A binding site that mixes exposed hydrocarbon with acidic side chains poses two chemical problems at once: the nonpolar surface must be covered, and the nearby charges must keep their water or find polar partners. The flagellar assembly factor FliW from Tumebacillus presented such a site to an 80-residue minibinder. Structures and outcomes alike were computed rather than measured, with each effect judged by comparing predicted interfaces.

The target sequence was: MEITSVLFGKLEIEEHAILQFPEGLFGLEEVREYVIFKQDDSLPFAYLQAKEEPGVCLLLADPFVFHPAYEFELSAQDLQALGDPEPMNVQLWVTVTTTEEMEHSTMNLLAPIVVNADKSLARQVVLHNTGYQSRTPLFPRKGEA

The starting binder was: HKMVFRRPRLPEKIQRFLIELFREIFTMNFFDFLQNPKEKILEFIDENADEFGLTEEDKEEVKEFIDSFEDNPVFDVNFL

The predicted pose of the binder on its target:
């Protein structure tokens, strides 16, 4: 099937590649169907493109590359809402907010996106009581490394 | 029913190297579809690994870590 992206133009995707976000994303609760695709398999980034909203496209990052100590548990309720996934079928992403200075971009460690690839089901889950922040610098500032 | 999300930590020098590698890649004109990201990654390794104290074994560990990104699968999407 064909979808349209403001950033990428027309994309050919298979119907099974459509992810269902039953509750949408925070701030975009009405947009519930997305596809994730990569620019390149060697990069720890991906794009989250809305199926029916060409102007809705988010940058995703692998949080374990940029914050190696990242660690959390999902509740039984969160796992049930994801269709009780097997660990081998789970993908994990965080959204990236870019700025004019790309080096100052931030990632949302507070609310990762968890994907059950087996059921094409995904949720943005808030990690209550962890201390993770929604605007965590993607990179250490110069002189803080 | 618990599921713990974490990844084994790499040696600190390798973690710092990866951060600087992807800082360089990301600050390039990323949205203009950087051509040959693999080639730029290999070039960065060749030019910078010794400064970070990486051995040949450390370089292979970096490459294996990057190759593991395929194991976080996304659904197939074809560009037109």
């Amino acid at each position: 099937m064909e979808i349209t992206s403001v950033l990428f133009g027309k994309l050919e995707i298979e119907e099974h590649a459509i992810l269902q976000f039953p509750e949408g994303l925070f701030g975009l609760e009405e947009v519930r169907e997305y596809v994730i695709f990569k620019q390149d398999d060697s990069l720890p980034f991906a794009y989250l493109q809305a199926k029916e909203e060409p102007g809705v496209c988010l940058l995703l990052a692998d949080p374990f590359v940029f914050h190696p100590a990242y660690e959390f548990e999902l509740s039984a309720q969160d796992l049930q809402a994801l269709g009780d996934p097997e660990p081998m079928n789970v993908q994990l992403w965080v959204t990236v907010t870019t700025t004019e200075e790309m080096e100052h971009s931030t990632m949302n460690l507070l609310a990762p996106i968890v994907v059950n690839a087996d059921k094409s089901l995904a949720r943005q889950v808030v990690l209550h009581n962890t201390g993770y922040q929604s605007r965590t610098p993607l990179f250490p500032r110069k002189g803080e490394a | 029913h618990k599921m713990v999300f974490r990844r084994p930590r790499l040696p600190e020098k390798i973690q710092r190297f990866l951060i600087e590698l992807f800082r360089e890649i990301f600050t390039m004109n990323f949205f203009d579809f950087l051509q040959n990201p693999k080639e730029k990654i290999l070039e960065f390794i060749d030019e910078n690994a010794d400064e970070f104290g990486l051995t040949e074994e450390d370089k292979e560990e970096v490459k294996e870590f990057i190759d593991s990104f395929e194991d976080n699968p996304v659904f197939d999407v074809n560009f037109l």

The binder's first strand paired with the target's, M3 and F5 forming backbone hydrogen bonds to target L74 and F72. Its first helix laid F22 and F26 on nonpolar surface, while its second and third helices met the target loop running from K38 to P44. Each round was compared with the working design, the best so far, which at first was the starting binder.

In round 1, making L34M/P37G/F69L lowered predicted binding. Binder F69, in the third helix, had covered target S42, L43, P44 and V65; of these, leucine reached only P44, though the backbone hydrogen bond to target K38 survived. In the second helix, G37 traded proline's packing on target D40 and L43 for a backbone bond to D40. Loop residue M34 found target Y47, but the lost packing apparently counted for more.

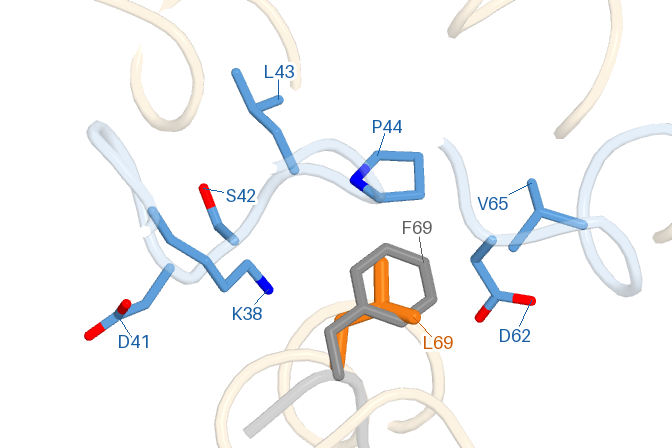
F69L near target S42, L43, P44 and V65, with the old side chain gray, the new one orange and target residues blue. These views use one predicted model apiece and draw its polar contacts as dashes; a bond that most other predictions lack is treated as absent in the text.

In round 2, the predicted outcome of L34M/P37G was a loss. Binder F69 was intact, so these two replacements were enough to do harm. M34 touched target F45 and Y47, while G37 again gave up proline's contacts. Glycine has no side chain to pack and loosens the backbone, making it the likelier culprit, although the pair was not separated.

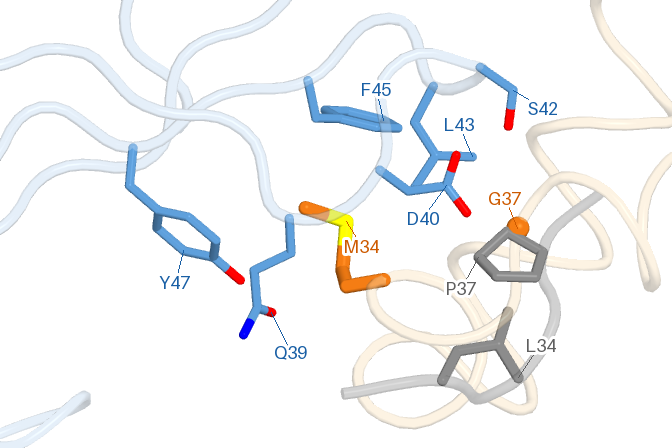
P37G and L34M near target D40, L43, F45 and Y47.

In round 3, V4R/P11S left predicted binding essentially unchanged. On the binder's first strand, V4 had rested against target E73, and arginine formed salt bridges with both E71 and E73. Exposed ion pairs compete with water, which may explain the lack of benefit. Binder loop position 11 had no lasting contact either way.

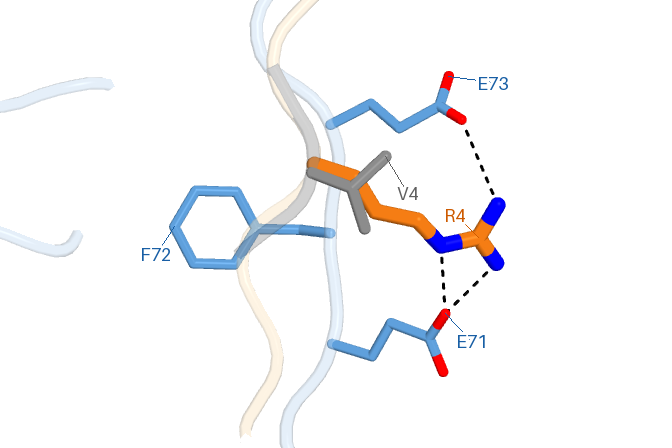
V4R beside target E71, F72 and E73.

In round 4, the K2L/F65M/F69E/L80V variant was severely impaired in predicted binding. Both replaced phenylalanines of the binder's third helix had touched target V65, and neither M65 nor E69 held any steady contact. A carboxylate is a poor substitute for a ring on nonpolar surface, so F69E probably contributed. Binder positions 2 and 80 had little or no contact before or after.

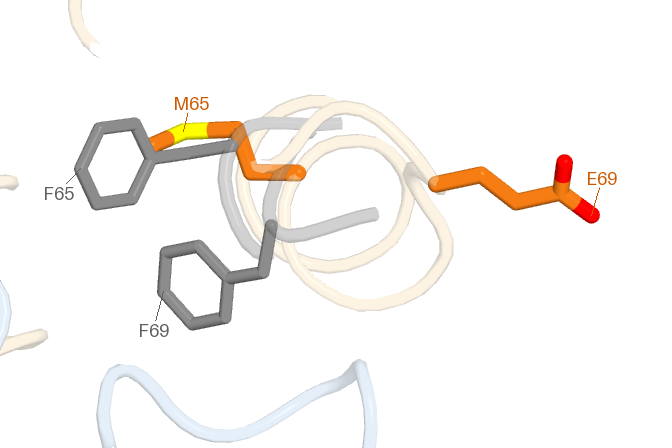
F69E and F65M, with the old binder laid onto the new pose.

In round 5, the predicted effect of F69W/F79Y/L80A was that binding became much weaker. Tryptophan reached the same target residues as binder F69 but lost the backbone bond to target K38, perhaps because its bulk shifted the helix. In the binder's second strand, Y79 only grazed target P87, and A80 made no lasting contact. These small differences did not account for so large a loss.

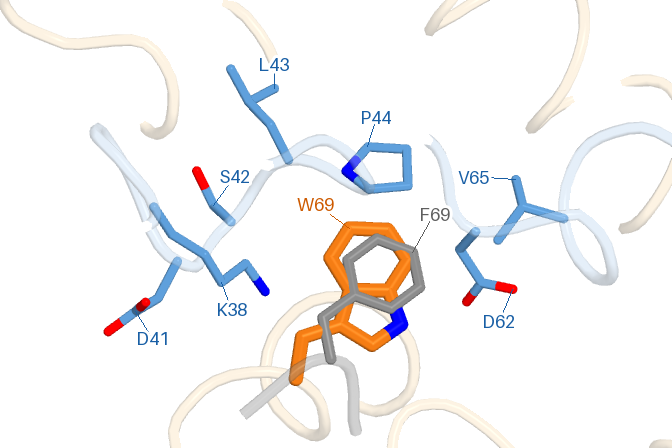
F69W near target K38, S42, L43, P44 and V65.

In round 6, making K2R/E70K/P73K/L80V kept predicted binding about level. Binder R2 formed a salt bridge with target E73, which lysine had only brushed, and K70 removed a like-charge pairing with target D41. Loop residue K73 gained a backbone bond to target Q91, and V80 touched target E12. Together these plausible additions brought no net advantage.

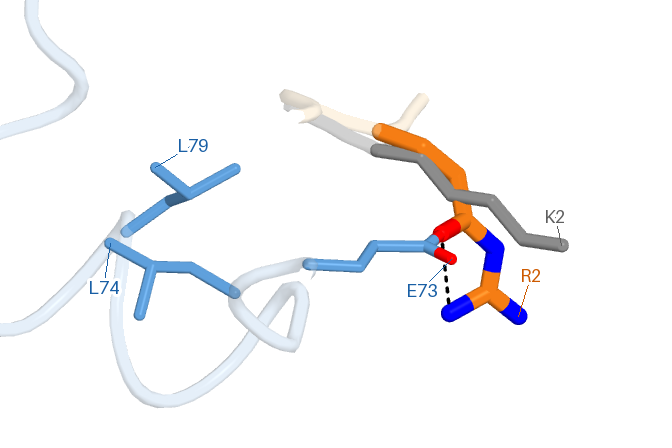
K2R near target E73, L74 and L79.

In round 7, the predicted outcome of F69L/V74S was a decline. Binder L69 retained target L43 and P44 but lost S42, V65 and the bond to K38. In the following binder loop, S74 gave up valine's faint contact with target Q91. Reduced coverage at position 69 seemed the more likely cause.

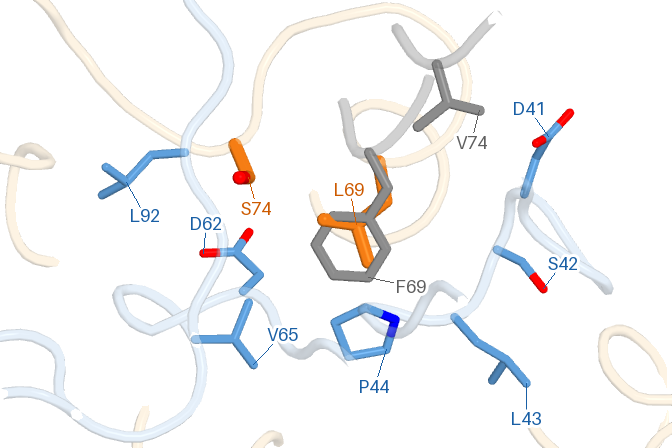
F69L and V74S near target L43, P44, D62 and V65.

In round 8, R7A/F31G/F69L/P73R left predicted binding about where it was. Binder L69 again covered less surface, and G31 lost slight contacts with target Y47 and M102. In the loop after the first strand, A7 surrendered arginine's salt bridge to target D62, kept F64 and added P68. Binder R73 took over the pairing with D62. Such gains may have offset the smaller side chain at 69.

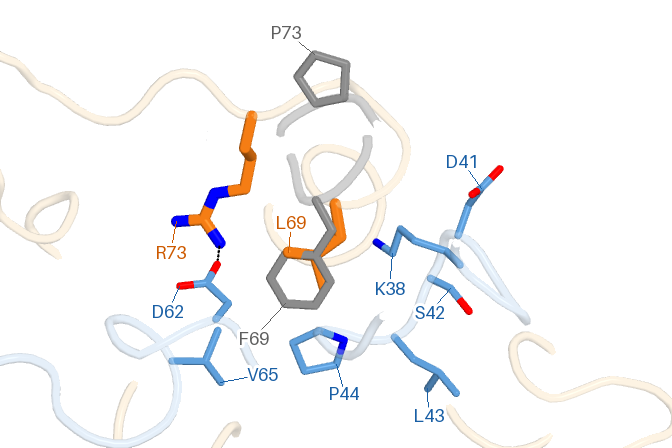
F69L and P73R near target P44, D62 and V65.

In round 9, the I41H/I66L/E70Q variant was greatly impaired in predicted binding. Binder I41 and I66, from the second and third helices, had both packed on target S42. Histidine kept that contact, leucine nearly lost it, and Q70 still touched target D41. The contacts explained little of the drop; replacing the isoleucines may have disturbed packing between the binder's helices.

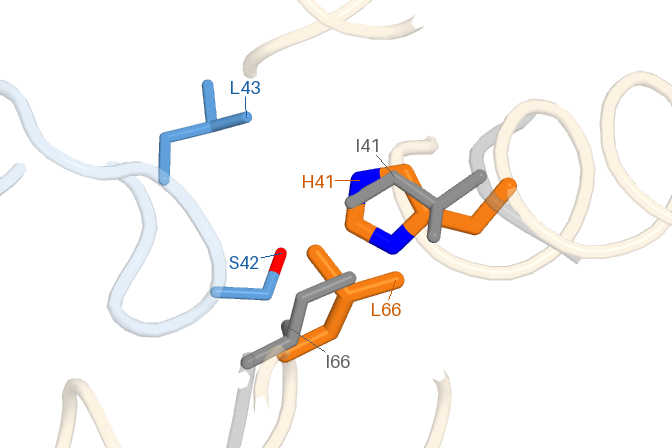
I41H and I66L near target S42 and L43.

In round 10, the expected effect of F22D/N72D was that binding became far weaker, and the complex could not be modelled with confidence. Binder F22 had sat on target P44, V65 and F66, and loop residue N72 on target Q91 and W93. Burying aspartate on the nonpolar patch would be costly, though the new contacts were unknown and neither replacement was tried alone.

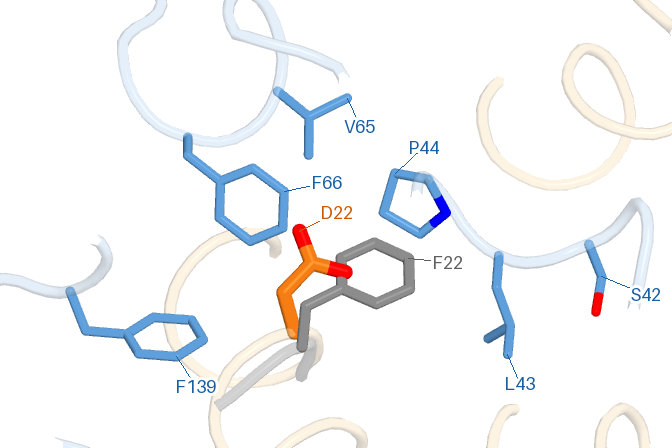
F22D with target P44, V65 and F66.

In round 11, making R7A/K40Y/E70K/L80V raised predicted binding, and this variant became the working design. Binder A7 again exchanged the salt bridge to target D62 for contact with P68, while K70 put a positive charge beside target D41. Binder F22 also reached target L43. Neither Y40, in the second helix, nor V80 held a target contact. Relief of repulsion may have helped, but R7A and E70K had each appeared in neutral combinations, so no single replacement could be credited.

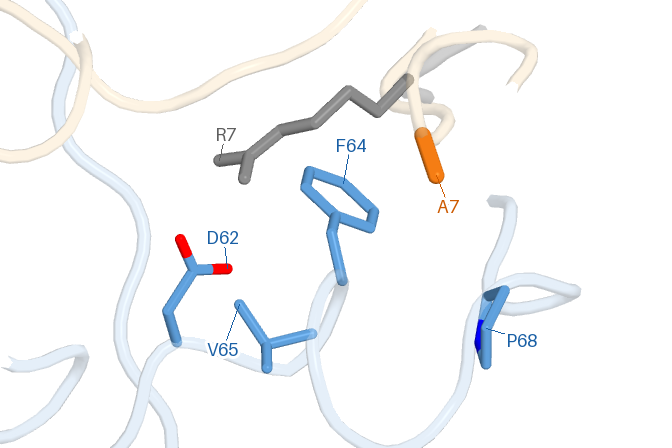
R7A near target D62, F64 and P68.

In round 12, the predicted outcome of K2R/P37G/F69L was a loss. Binder K2 already paired with target E73 in the new working design, and arginine preserved that bridge. G37 and L69 shed the same packing as in round 1, again suggesting that the target loop around L43 needed nonpolar cover.

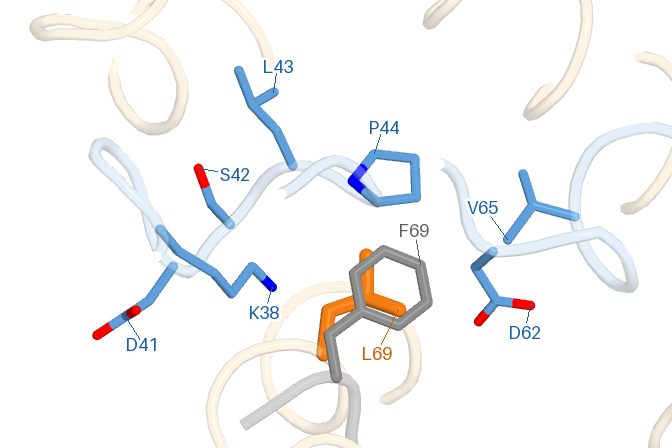
F69L near target S42, L43, P44 and V65.

In round 13, K2L/Q15F/F26R sharply weakened predicted binding. Binder F26 had filled a pocket lined by target F45, L59, M102, S105, L138 and F139; arginine touched only M102 and F139. A charged, flexible chain suits such a pocket poorly and was probably the main liability. Binder L2 also lost the bridge to target E73, while F15, in the first helix, added contact with target F66.

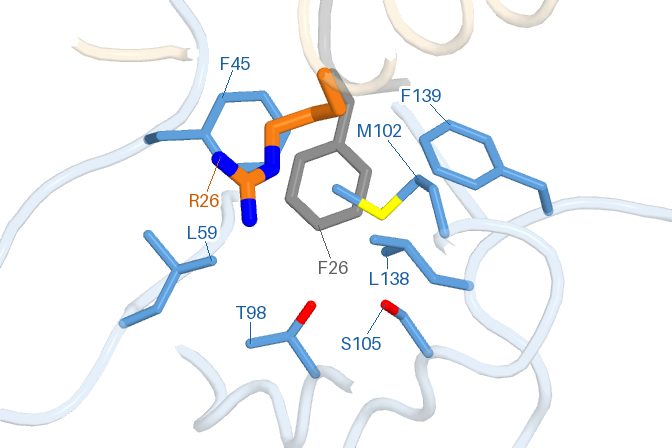
F26R among target F45, L59, M102, L138 and F139.

In round 14, the I19L/K38N variant was about unchanged in predicted binding. In the binder's first helix, L19 kept isoleucine's contact with target P140 and added F66 and F139. Binder position 38, in the second helix, only skimmed target S42 with either side chain. Touching more residues did not in itself make a better interface.

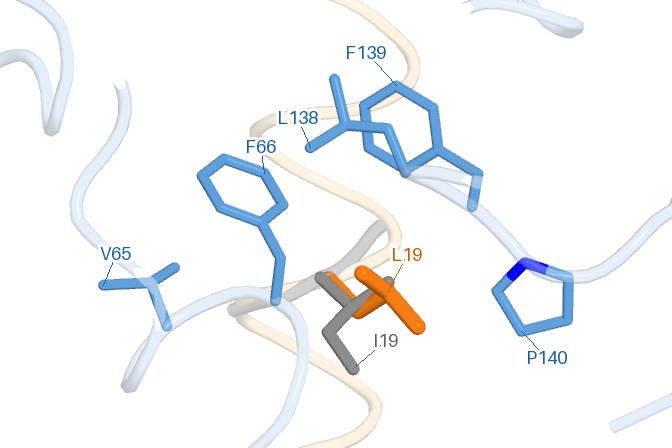
I19L near target F66, F139 and P140.

In round 15, the predicted effect of P73R/V74S was that binding became stronger, and both replacements entered the working design. Binder P73 had packed on target Q91, whereas arginine hydrogen-bonded to the backbone of target P87 and V90. Binder S74 bonded to target D62, where valine had held no contact, and F75 reached target L92. Neither replacement had made these bonds in rounds 7 and 8, so their value probably depended on each other or on the surrounding sequence.

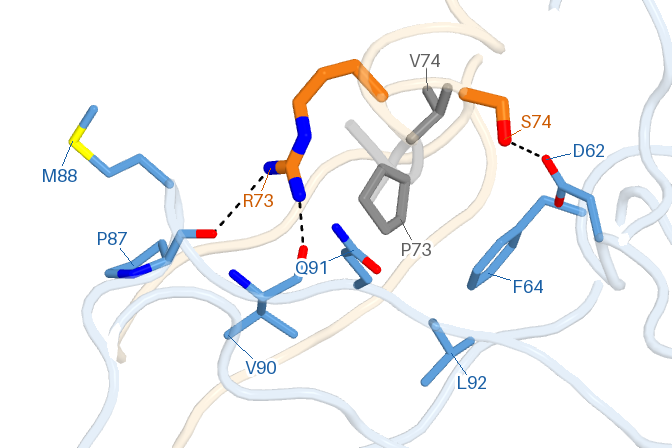
P73R and V74S near target D62, P87, V90 and Q91.

In round 16, making K2R/V4R/K38L increased predicted binding, and all three were carried forward. Binder R2 maintained the bridge to target E73, R4 paired with both E71 and E73, and L38 packed on target S42, which lysine had scarcely reached. Both arginines had appeared earlier in variants that showed no gain, so the leucine or the combination may have made the difference.

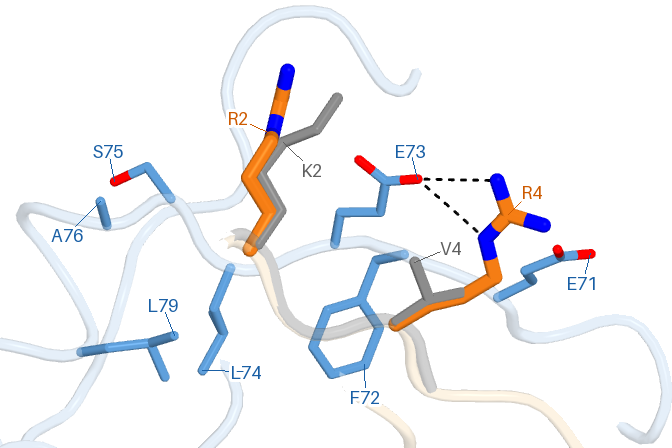
K2R and V4R beside target E71 and E73.

This variant was the best overall, combining the replacements of rounds 11, 15 and 16. Its interface was modelled with confidence, and its predicted binding far exceeded that of the start.

The final sequence was: HRMRFRAPRLPEKIQRFLIELFREIFTMNFFDFLQNPLEYILEFIDENADEFGLTEEDKEEVKEFIDSFKDNRSFDVNFV

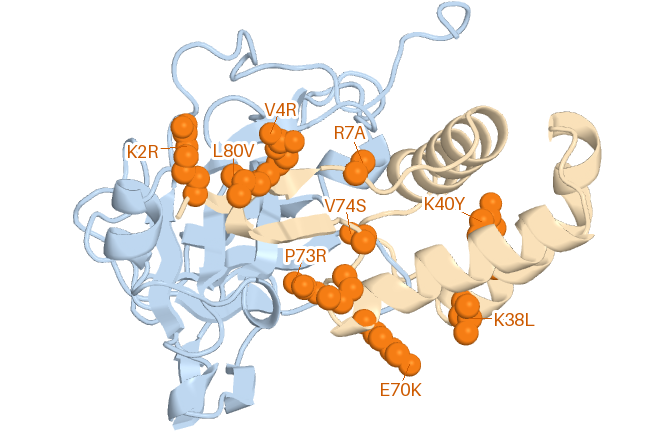
The whole final complex, with the target pale blue, the binder pale orange and side chains that differ from the start as orange spheres.

For this target, the predictions favored a preserved nonpolar core: binder F22 on target P44, V65 and F66, binder F26 in the pocket around target F45 and L59, and binder F69 across target S42 to P44 and V65. The better designs also kept the binder's P37, I41, F65 and I66, along with the strand pairing through M3 and F5, which was never varied.

Around that core, the predictions favored, in combination, basic residues at binder positions 2 and 4 facing target E71 and E73, and lysine at 70 beside target D41. They also favored alanine at binder position 7, leucine at 38, and hydrogen-bond donors at 73 and 74 for the target's backbone and D62. The changes to avoid were those that recurred in losses or accompanied large ones: charge at binder positions 22, 26 or 69, glycine at 37, a smaller or bulkier side chain at 69, and joint replacement of the isoleucines at 41 and 66.